# Mutating an antibody Fv against a polyketide cyclase family protein

The target is a polyketide cyclase / dehydrase and lipid transport protein from Actinomycetota.

Target sequence (residues unprefixed): MNSIQIADETYVAADAARVSAAVADRCSWRRWWPDLRLQVTEDRADKGIRWTVTGALTGTMEIWLEPSMDGVLLHYFLHAEPTGVAAWQLARMNLARMTHHRRVAGKKMAFEVKTVLERSRPIGVSPVT

Starting Fv (heavy chain H:, light chain L:, each numbered sequentially): VH: QVQLVQSGAEVKKPGASVKVSCKASGYTFTSYYMHWVRQAPGQGLEWIGYISPSRGQKYYNQKFKNRVTMTRDTSTSTAYMELSRLRSEDTAVYYCAREVINEKTNSEYFDIWGQGTTLTVSS VL: DIQMTQSPSSLSASVGDRVTITCKASQSLDIGIFKTLNWYQQKPGKAPKLLIYAASTLQSGVPSRFSGSGSGTDFTLTISPVQAEDFATYYCQQDKDDNYTFGAGTKLELK

Folding the sequences together gives this model.
């Protein structure tokens, strides 16, 4: 059961390998999600990454990179619930507000990746390694 | 059964480079981050950096960022740390350590350490 | 960057004593309900050995005479009663950020 469910997408005009490398950096995960710890369950290379999530939330996270035009569509998924909270305690929480905050964090991650990678090269040109 | 076995002691002159190896056995090498920590004679532990064995992603202590390179070979389950432009203050024991992520406690700790590799840098 | 201060830097004790070692962080090591503080033991010429993680959880195989406590910025390691094999150096270490900072160590010596 996942009390927080997020699915979002952002277009990134950059090569899949470059986007994959950007989202695979653990230092970035700690900056994007400082209250979470992510453990890789599947590394799909240019197709993305799947993680288990622990910390303030317990669940799963995925980034899926779908080829689109001259870049990728970055799909972000989070399926989780607050850690160490019994079902009756969940009923007292503002889950809508928590979900909104997590959606904003995911979108900030996606826009950071987009801004950094698109700024470093012209549209349609392979990224510099 | 789980163990990390490091390469032998090294003696180097200032300005040289050293590459230390750490061979893992008894567990899935690509499932755990590998850290490097050093200890100068009579001093405490100093964290150097880590590498993800699956992708080779790395993060270094800023003190070492311009002189350290961490690599790995997944086919031999071996991590490497190279330190360049050596100075006498780099004289230390260098350890590799396996990181465990404990999901129940949200902890990251070093449960298995290599035996250490002594590096002596002298003119 | 999180700085870790251990005290004392050294202490002497006899077998059977109760000893307490402190570790203070420059910022809170709490992440929600979790405590990002670990303790290691190191004997001369040996690699460090994990004793305690999450401030108070004993690693498998560690004797119950070791205990940890604390939260926020202040943490303690207690050994009671001290045994002959406990004379060693003890390090705290934070895992809250990407710097994995160790304290400077506390050397426990036989009186």
């Amino acid at each position: 059961m996942n009390s927080i469910q997020i699915a979002d997408e952002t277009y990134v005009a950059a090569d899949a390998a470059r986007v994959s490398a950007a989202v695979a950096d653990r230092c970035s995960w700690r900056r994007w999600w400082p209250d979470l710890r992510l453990q890789v369950t599947e590394d799909r290379a240019d197709k993305g990454i799947r993680w288990t999530v622990t910390g303030a939330l317990t669940g799963t996270m995925e980034i899926w990179l779908e080829p689109s035009m001259d870049g990728v569509l970055l799909h972000y998924f989070l399926h989780a619930e607050p850690t160490g909270v019994a079902a009756w305690q969940l009923a007292r929480m503002n889950l809508a507000r928590m979900t909104h905050h997590r959606r904003v964090a995911g979108k900030k991650m996606a826009f950071e990746v987009k801004t950094v990678l698109e700024r470093s090269r012209p549209i349609g040109v392979s990224p510099v390694t | 059964q789980v163990q990390l076995v490091q390469s032998g002691a090294e003696v180097k002159k200032p300005g040289a480079s050293v590459k230390v190896s750490c061979k893992a056995s008894g567990y899935t090498f690509t499932s755990y981050y590998m850290h490097w920590v050093r200890q100068a004679p009579g001093q405490g532990l100093e964290w150097i950096g880590y590498i993800s064995p699956s992708r080779g992603q790395k993060y270094y202590n800023q003190k070492f960022k311009n002189r350290v390179t961490m690599t790995r070979d997944t086919s031999t389950s071996t991590a490497y740390m190279e330190l360049s432009r050596l100075r006498s203050e780099d004289t230390a024991v260098y350890y590799c350590a396996r990181e465990v992520i404990n999901e129940k406690t949200n902890s990251e700790y070093f449960d298995i350490w290599g035996q250490g590799t002594t590096l002596t840098v002298s003119s | 960057d999180i700085q870790m201060t251990q005290s004392p830097s050294s202490l002497s004790a006899s077998v059977g004593d109760r000893v307490t070692i402190t570790c203070k962080a420059s910022q809170s090591l709490d992440i929600g309900i979790f405590k990002t503080l670990n303790w290691y033991q190191q004997k001369p010429g040996k690699a460090p050995k994990l004793l305690i993680y999450a401030a108070s959880t004993l690693q498998s195989g560690v004797p119950s005479r070791f205990s940890g406590s604390g939260s926020g910025t202040d943490f303690t390691l207690t050994i009671s009663p001290v045994q002959a094999e406990d004379f060693a150096t003890y390090y705290c270490q934070q895992d809250k950020d990407d710097n994995y900072t160790f304290g400077a160590g506390t050397k426990l010596e036989l009186k």

However plausible, the structures and binding effects below are computed predictions, not measurements.

## Heavy-chain loops around Arg26 and Arg37

Step 1. What does H:Tyr33Ala/H:Gln57Tyr/L:Asp97Leu do to the starting design?

Prediction: Computed affinity falls sharply. Originally, H:Tyr33 rests against target Arg26, H:Gln57 hydrogen-bonds to the Ala21 backbone, and L:Asp97 grazes Arg30. The variant cannot be placed reliably, so its contacts are unknown and no single mutation can be blamed.

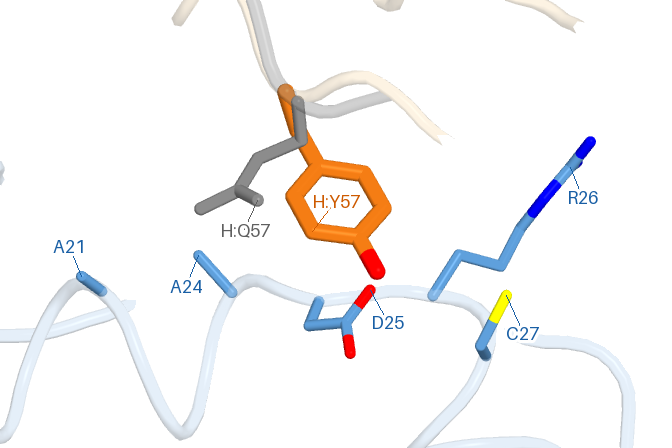
H:Gln57Tyr, overlaid on the earlier pose near Ala21, Ala24 and Asp25, with the old side chain gray, the new one orange and target residues blue. These views use one predicted model apiece and draw its polar contacts as dashes; the text goes by what most predictions agree on, which may be fewer bonds.

Step 2. How does H:Tyr33Trp/H:Asn106Trp fare?

Prediction: The pair is predicted to impair binding greatly, so the starting design remains the incumbent, the best so far. The original residues lie against Arg26 and Arg37 respectively, and the variant has no dependable pose. Tryptophan may be too bulky at either site.

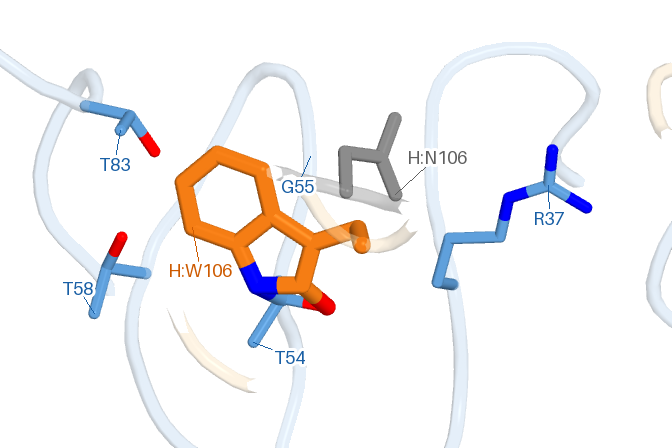
H:Asn106Trp beside Arg37, Thr54 and Gly55.

## The interface near Gln39, Arg30 and Asp43

Step 3. What follows from H:Ile101Tyr/L:Ile33Gly?

Prediction: Modelled affinity rises, and both mutations are kept. H:Ile101 only brushes Arg26 and Gln39, whereas tyrosine packs against Gln39 and hydrogen-bonds to Thr54. Its reach and hydroxyl plausibly suit this polar patch. L:33 makes no lasting contact before or after, though glycine could contribute by changing the loop's flexibility.

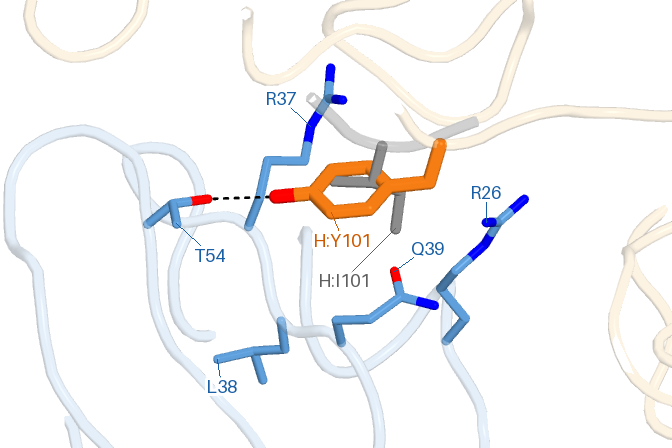
H:Ile101Tyr with Arg37, Gln39 and Thr54.

Step 4. What happens when L:Tyr100Phe removes a hydroxyl?

Prediction: The mutation is predicted to improve binding and joins the incumbent. Tyrosine's hydrogen bonds to Arg26 and Arg30 disappear, and phenylalanine scarcely reaches either residue. Meanwhile L:Asp98 gains a salt bridge to Arg26, and H:Gln57 settles against Asp25. Removing the hydroxyl may free Arg26 for a charged partner.

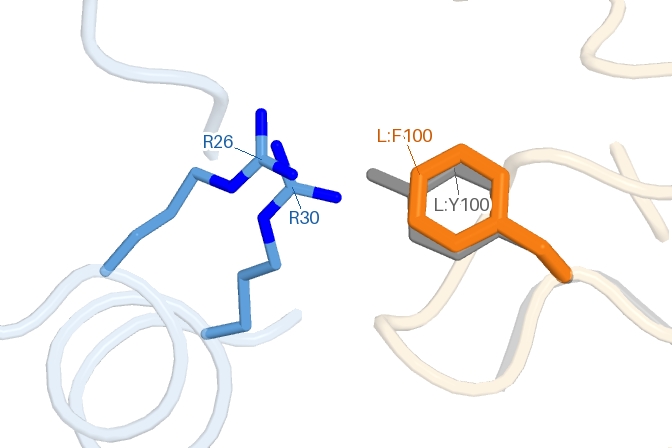
L:Tyr100Phe next to Arg26 and Arg30.

Step 5. How does the incumbent respond to H:Ser52Asn/H:Ser54Asn/H:Lys104Glu?

Prediction: Expected affinity rises, and all three mutations carry forward. None of the old residues contacts the target steadily. Of the new ones, only H:Asn54 does, hydrogen-bonding to Asp43; elsewhere, H:Asn106 gains packing against Thr54. Asparagine's extra reach may help, as may added negative charge near an arginine-rich site, but these effects are not separated.

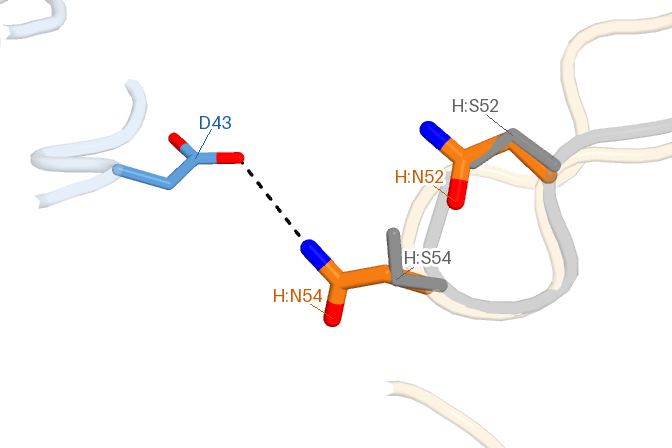
H:Ser54Asn/H:Ser52Asn with Asp43.

## CDR-H3 and the arginine cluster

Step 6. What is the effect of H:Tyr101Pro/H:Glu108Leu/L:Lys96Met?

Prediction: Computed affinity falls, and the incumbent stays. H:Glu108 forms salt bridges with Arg26, Arg30 and Arg37, while leucine merely leans on Arg37. H:Pro101 keeps tyrosine's contact with Gln39 but not Arg37, and H:Tyr50 loses its packing against Arg26. These losses apparently outweigh gains such as a backbone hydrogen bond from L:Met96 to Arg30.

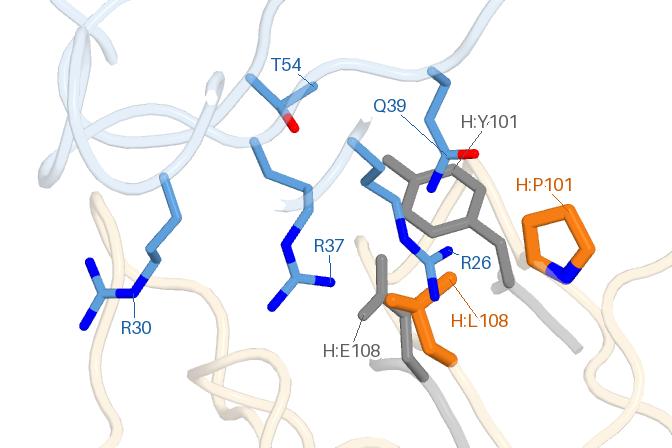
H:Glu108Leu/H:Tyr101Pro among Arg26, Arg30, Arg37 and Gln39.

Step 7. What about the reversion H:Tyr101Ile alone?

Prediction: It is predicted to impair binding and is dropped. Tyrosine now covers both Arg37 and Gln39, but isoleucine covers only Gln39. H:Asn106 shifts its packing from Thr54 to Arg37, and H:Glu103 meets Gln39. This isolates tyrosine's advantage, probably a ring broad enough to span both target side chains.

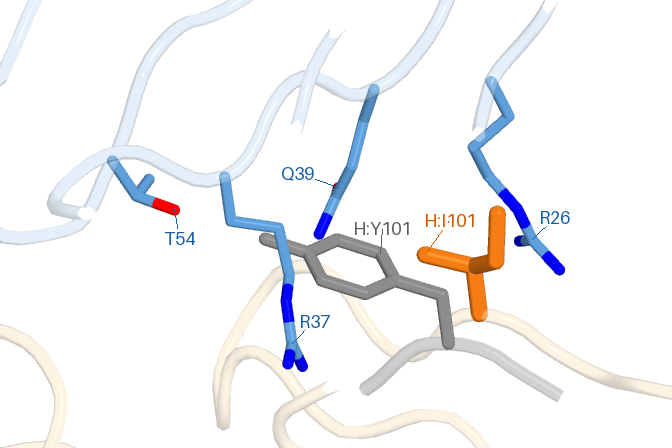
H:Tyr101Ile near Arg37, Gln39 and Thr54.

Step 8. How does H:Gln57Ser/H:Tyr101Ile compare with the incumbent?

Prediction: Modelled affinity falls, so neither mutation stays. The contact changes of step 7 recur, and serine gives up glutamine's hydrogen bond to the Ala21 backbone and its contact with Asp25. Serine seems too short to reach them, though its own cost is unclear because the reversion is already unfavorable.

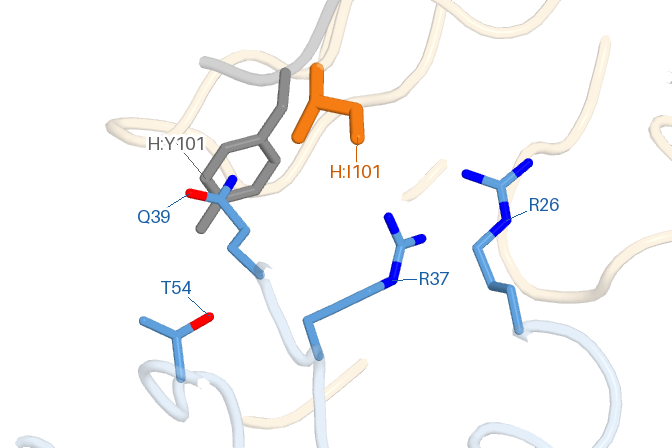
H:Tyr101Ile with Arg26, Arg37 and Gln39.

Step 9. What does H:Gln57Ser/H:Tyr101Ile/H:Glu108Leu yield?

Prediction: The combination is predicted to impair binding and is set aside. H:Ser57 and H:Ile101 shed the same contacts as before, while H:Leu108 loses the salt bridges and only skims Arg26 and Arg37. The bridge from L:Asp98 to Arg26 also goes. New contacts, including those of H:Glu103 with Thr52 and Thr54, apparently cannot compensate.

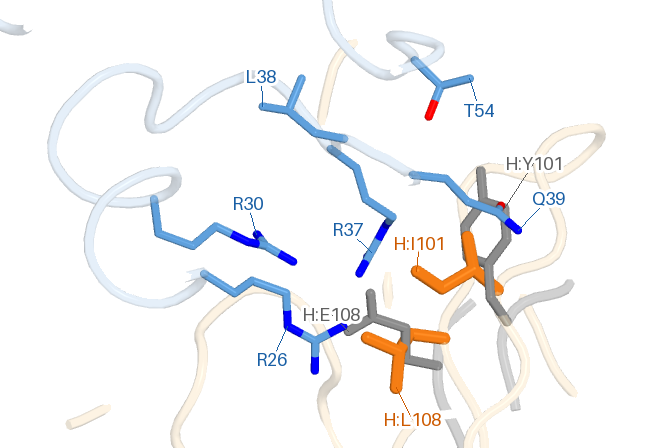
H:Glu108Leu/H:Tyr101Ile facing Arg26, Arg30, Arg37 and Gln39.

Step 10. Where does H:Tyr33Asp/H:Tyr101Ile lead?

Prediction: Expected affinity falls steeply, leaving the incumbent unchanged. One tyrosine lies against Arg26 and the other against Arg37 and Gln39; without them, no reliable pose emerges. Aspartate might seem a natural partner for Arg26, but it lacks a flat ring to support the arginine. Together with steps 1 and 2, this suggests that H:Tyr33 matters, although none of these steps changes it alone.

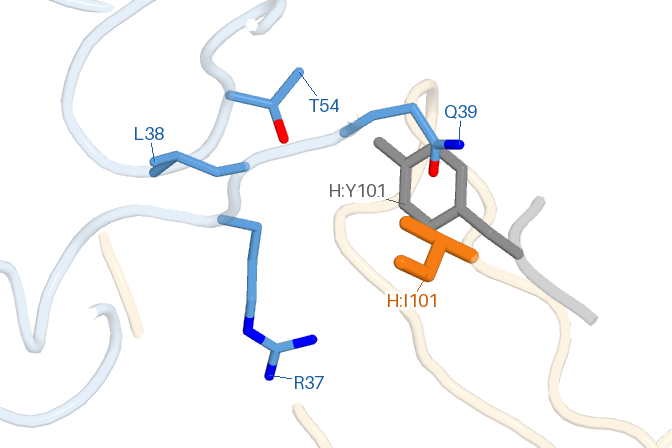
H:Tyr101Ile alongside Arg37, Leu38, Gln39 and Thr54.

Step 11. What does H:Glu108Trp do by itself?

Prediction: It is predicted to impair binding severely, so glutamate stays. Tryptophan retains packing against Arg37 but forms no salt bridges, and light-chain contacts rearrange. Lost negative charge is a likely cause, consistent with the leucine variants, and bulk may add to the penalty.

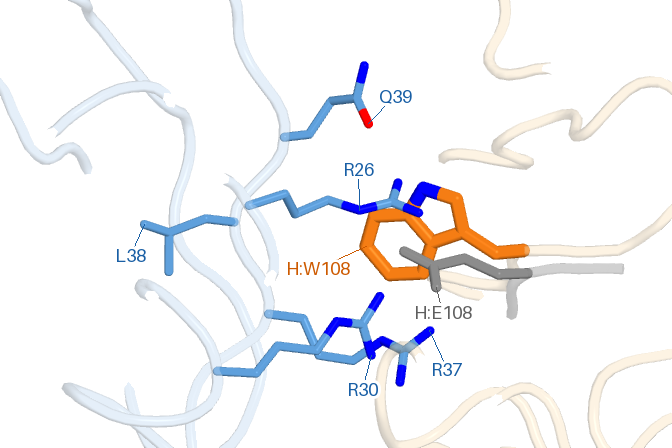
H:Glu108Trp amid Arg26, Arg30 and Arg37.

Step 12. How does the similarly sized swap H:Asn106Leu turn out?

Prediction: Computed affinity falls far below the incumbent's, and asparagine is retained. It makes a backbone hydrogen bond to Arg37, and both hydrogen-bonds to and packs against Thr54. The leucine variant has no trustworthy pose, but a nonpolar side chain plausibly fits poorly among these polar groups.

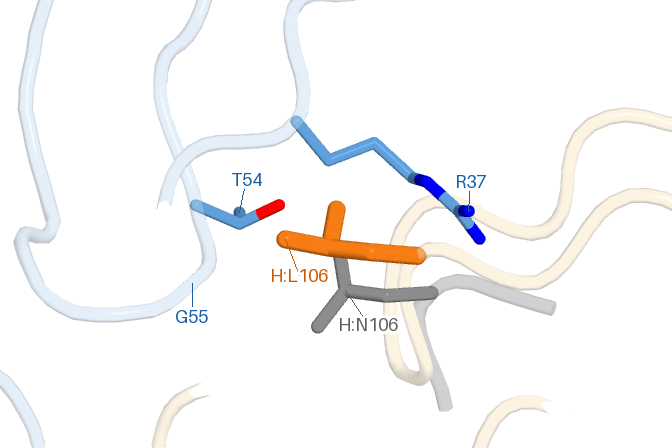
H:Asn106Leu, overlaid on the earlier pose near Arg37, Thr54 and Gly55.

## Both chains around Asp35 and Arg37

Step 13. What comes of L:Thr36Trp/L:Asp95Tyr?

Prediction: The pair is predicted to impair binding greatly and is discarded. L:Asp95 holds Arg37 through a salt bridge and a backbone hydrogen bond, while L:Thr36 only grazes it. The variant's placement is uncertain, so lost charge and crowding by two large rings remain possible explanations.

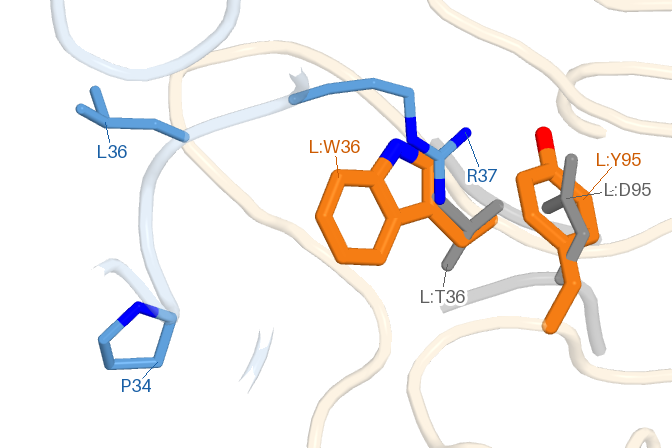
L:Asp95Tyr/L:Thr36Trp, overlaid on the earlier pose near Pro34, Leu36 and Arg37.

Step 14. How does H:Gln57Thr/H:Glu108Leu/L:Ile31Val perform?

Prediction: Modelled affinity falls sharply, and the incumbent stands. H:Gln57 engages Ala21 and Asp25, H:Glu108 bridges the arginines, and L:Ile31 rests on Asp35. No convincing complex emerges for the variant. Shortening two contacting side chains may compound the loss of charge, but the blame cannot be divided.

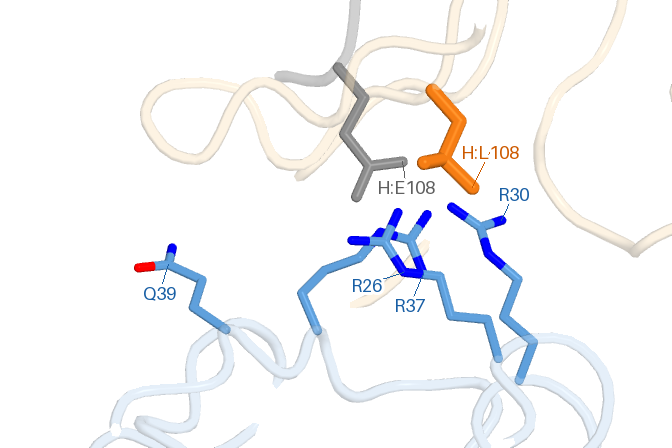
H:Glu108Leu with Arg26, Arg30, Arg37 and Gln39.

## The whole interface

The best design is the incumbent from step 5, carrying H:Ser52Asn/H:Ser54Asn/H:Ile101Tyr/H:Lys104Glu/L:Ile33Gly/L:Tyr100Phe. Its predicted affinity is far above the starting design's, and its interface is modelled with confidence.

Final Fv: VH: QVQLVQSGAEVKKPGASVKVSCKASGYTFTSYYMHWVRQAPGQGLEWIGYINPNRGQKYYNQKFKNRVTMTRDTSTSTAYMELSRLRSEDTAVYYCAREVYNEETNSEYFDIWGQGTTLTVSS VL: DIQMTQSPSSLSASVGDRVTITCKASQSLDIGGFKTLNWYQQKPGKAPKLLIYAASTLQSGVPSRFSGSGSGTDFTLTISPVQAEDFATYYCQQDKDDNFTFGAGTKLELK

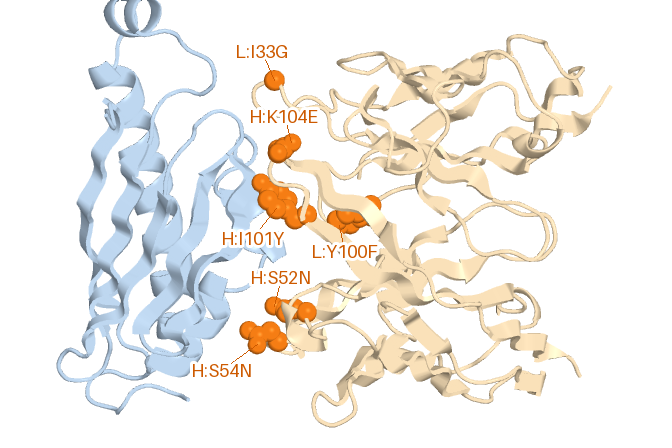
The final complex, with the target pale blue, the binder pale orange and side chains that differ from the start as orange spheres.

The predictions favor acidic residues facing target Arg26, Arg30 and Arg37: H:Glu99, H:Glu108, L:Asp95 and L:Asp98, of which only H:Glu108 is tested alone. Aromatic rings complement them, with H:Tyr33 and H:Tyr50 against Arg26 and H:Tyr101 across Arg37 and Gln39. At L:100, phenylalanine is preferred to tyrosine despite the lost hydrogen bonds.

Around this cluster, the favored design uses polar side chains: H:Asn106 at Thr54, H:Asn54 and H:Arg55 at Asp43, and H:Gln57 at the Ala21 backbone. The predictions argue most directly against tryptophan at H:108, leucine at H:106 and isoleucine at H:101. From combined mutations only, they also discourage leucine at H:108 and replacing H:Tyr33, H:Gln57 or L:Asp95.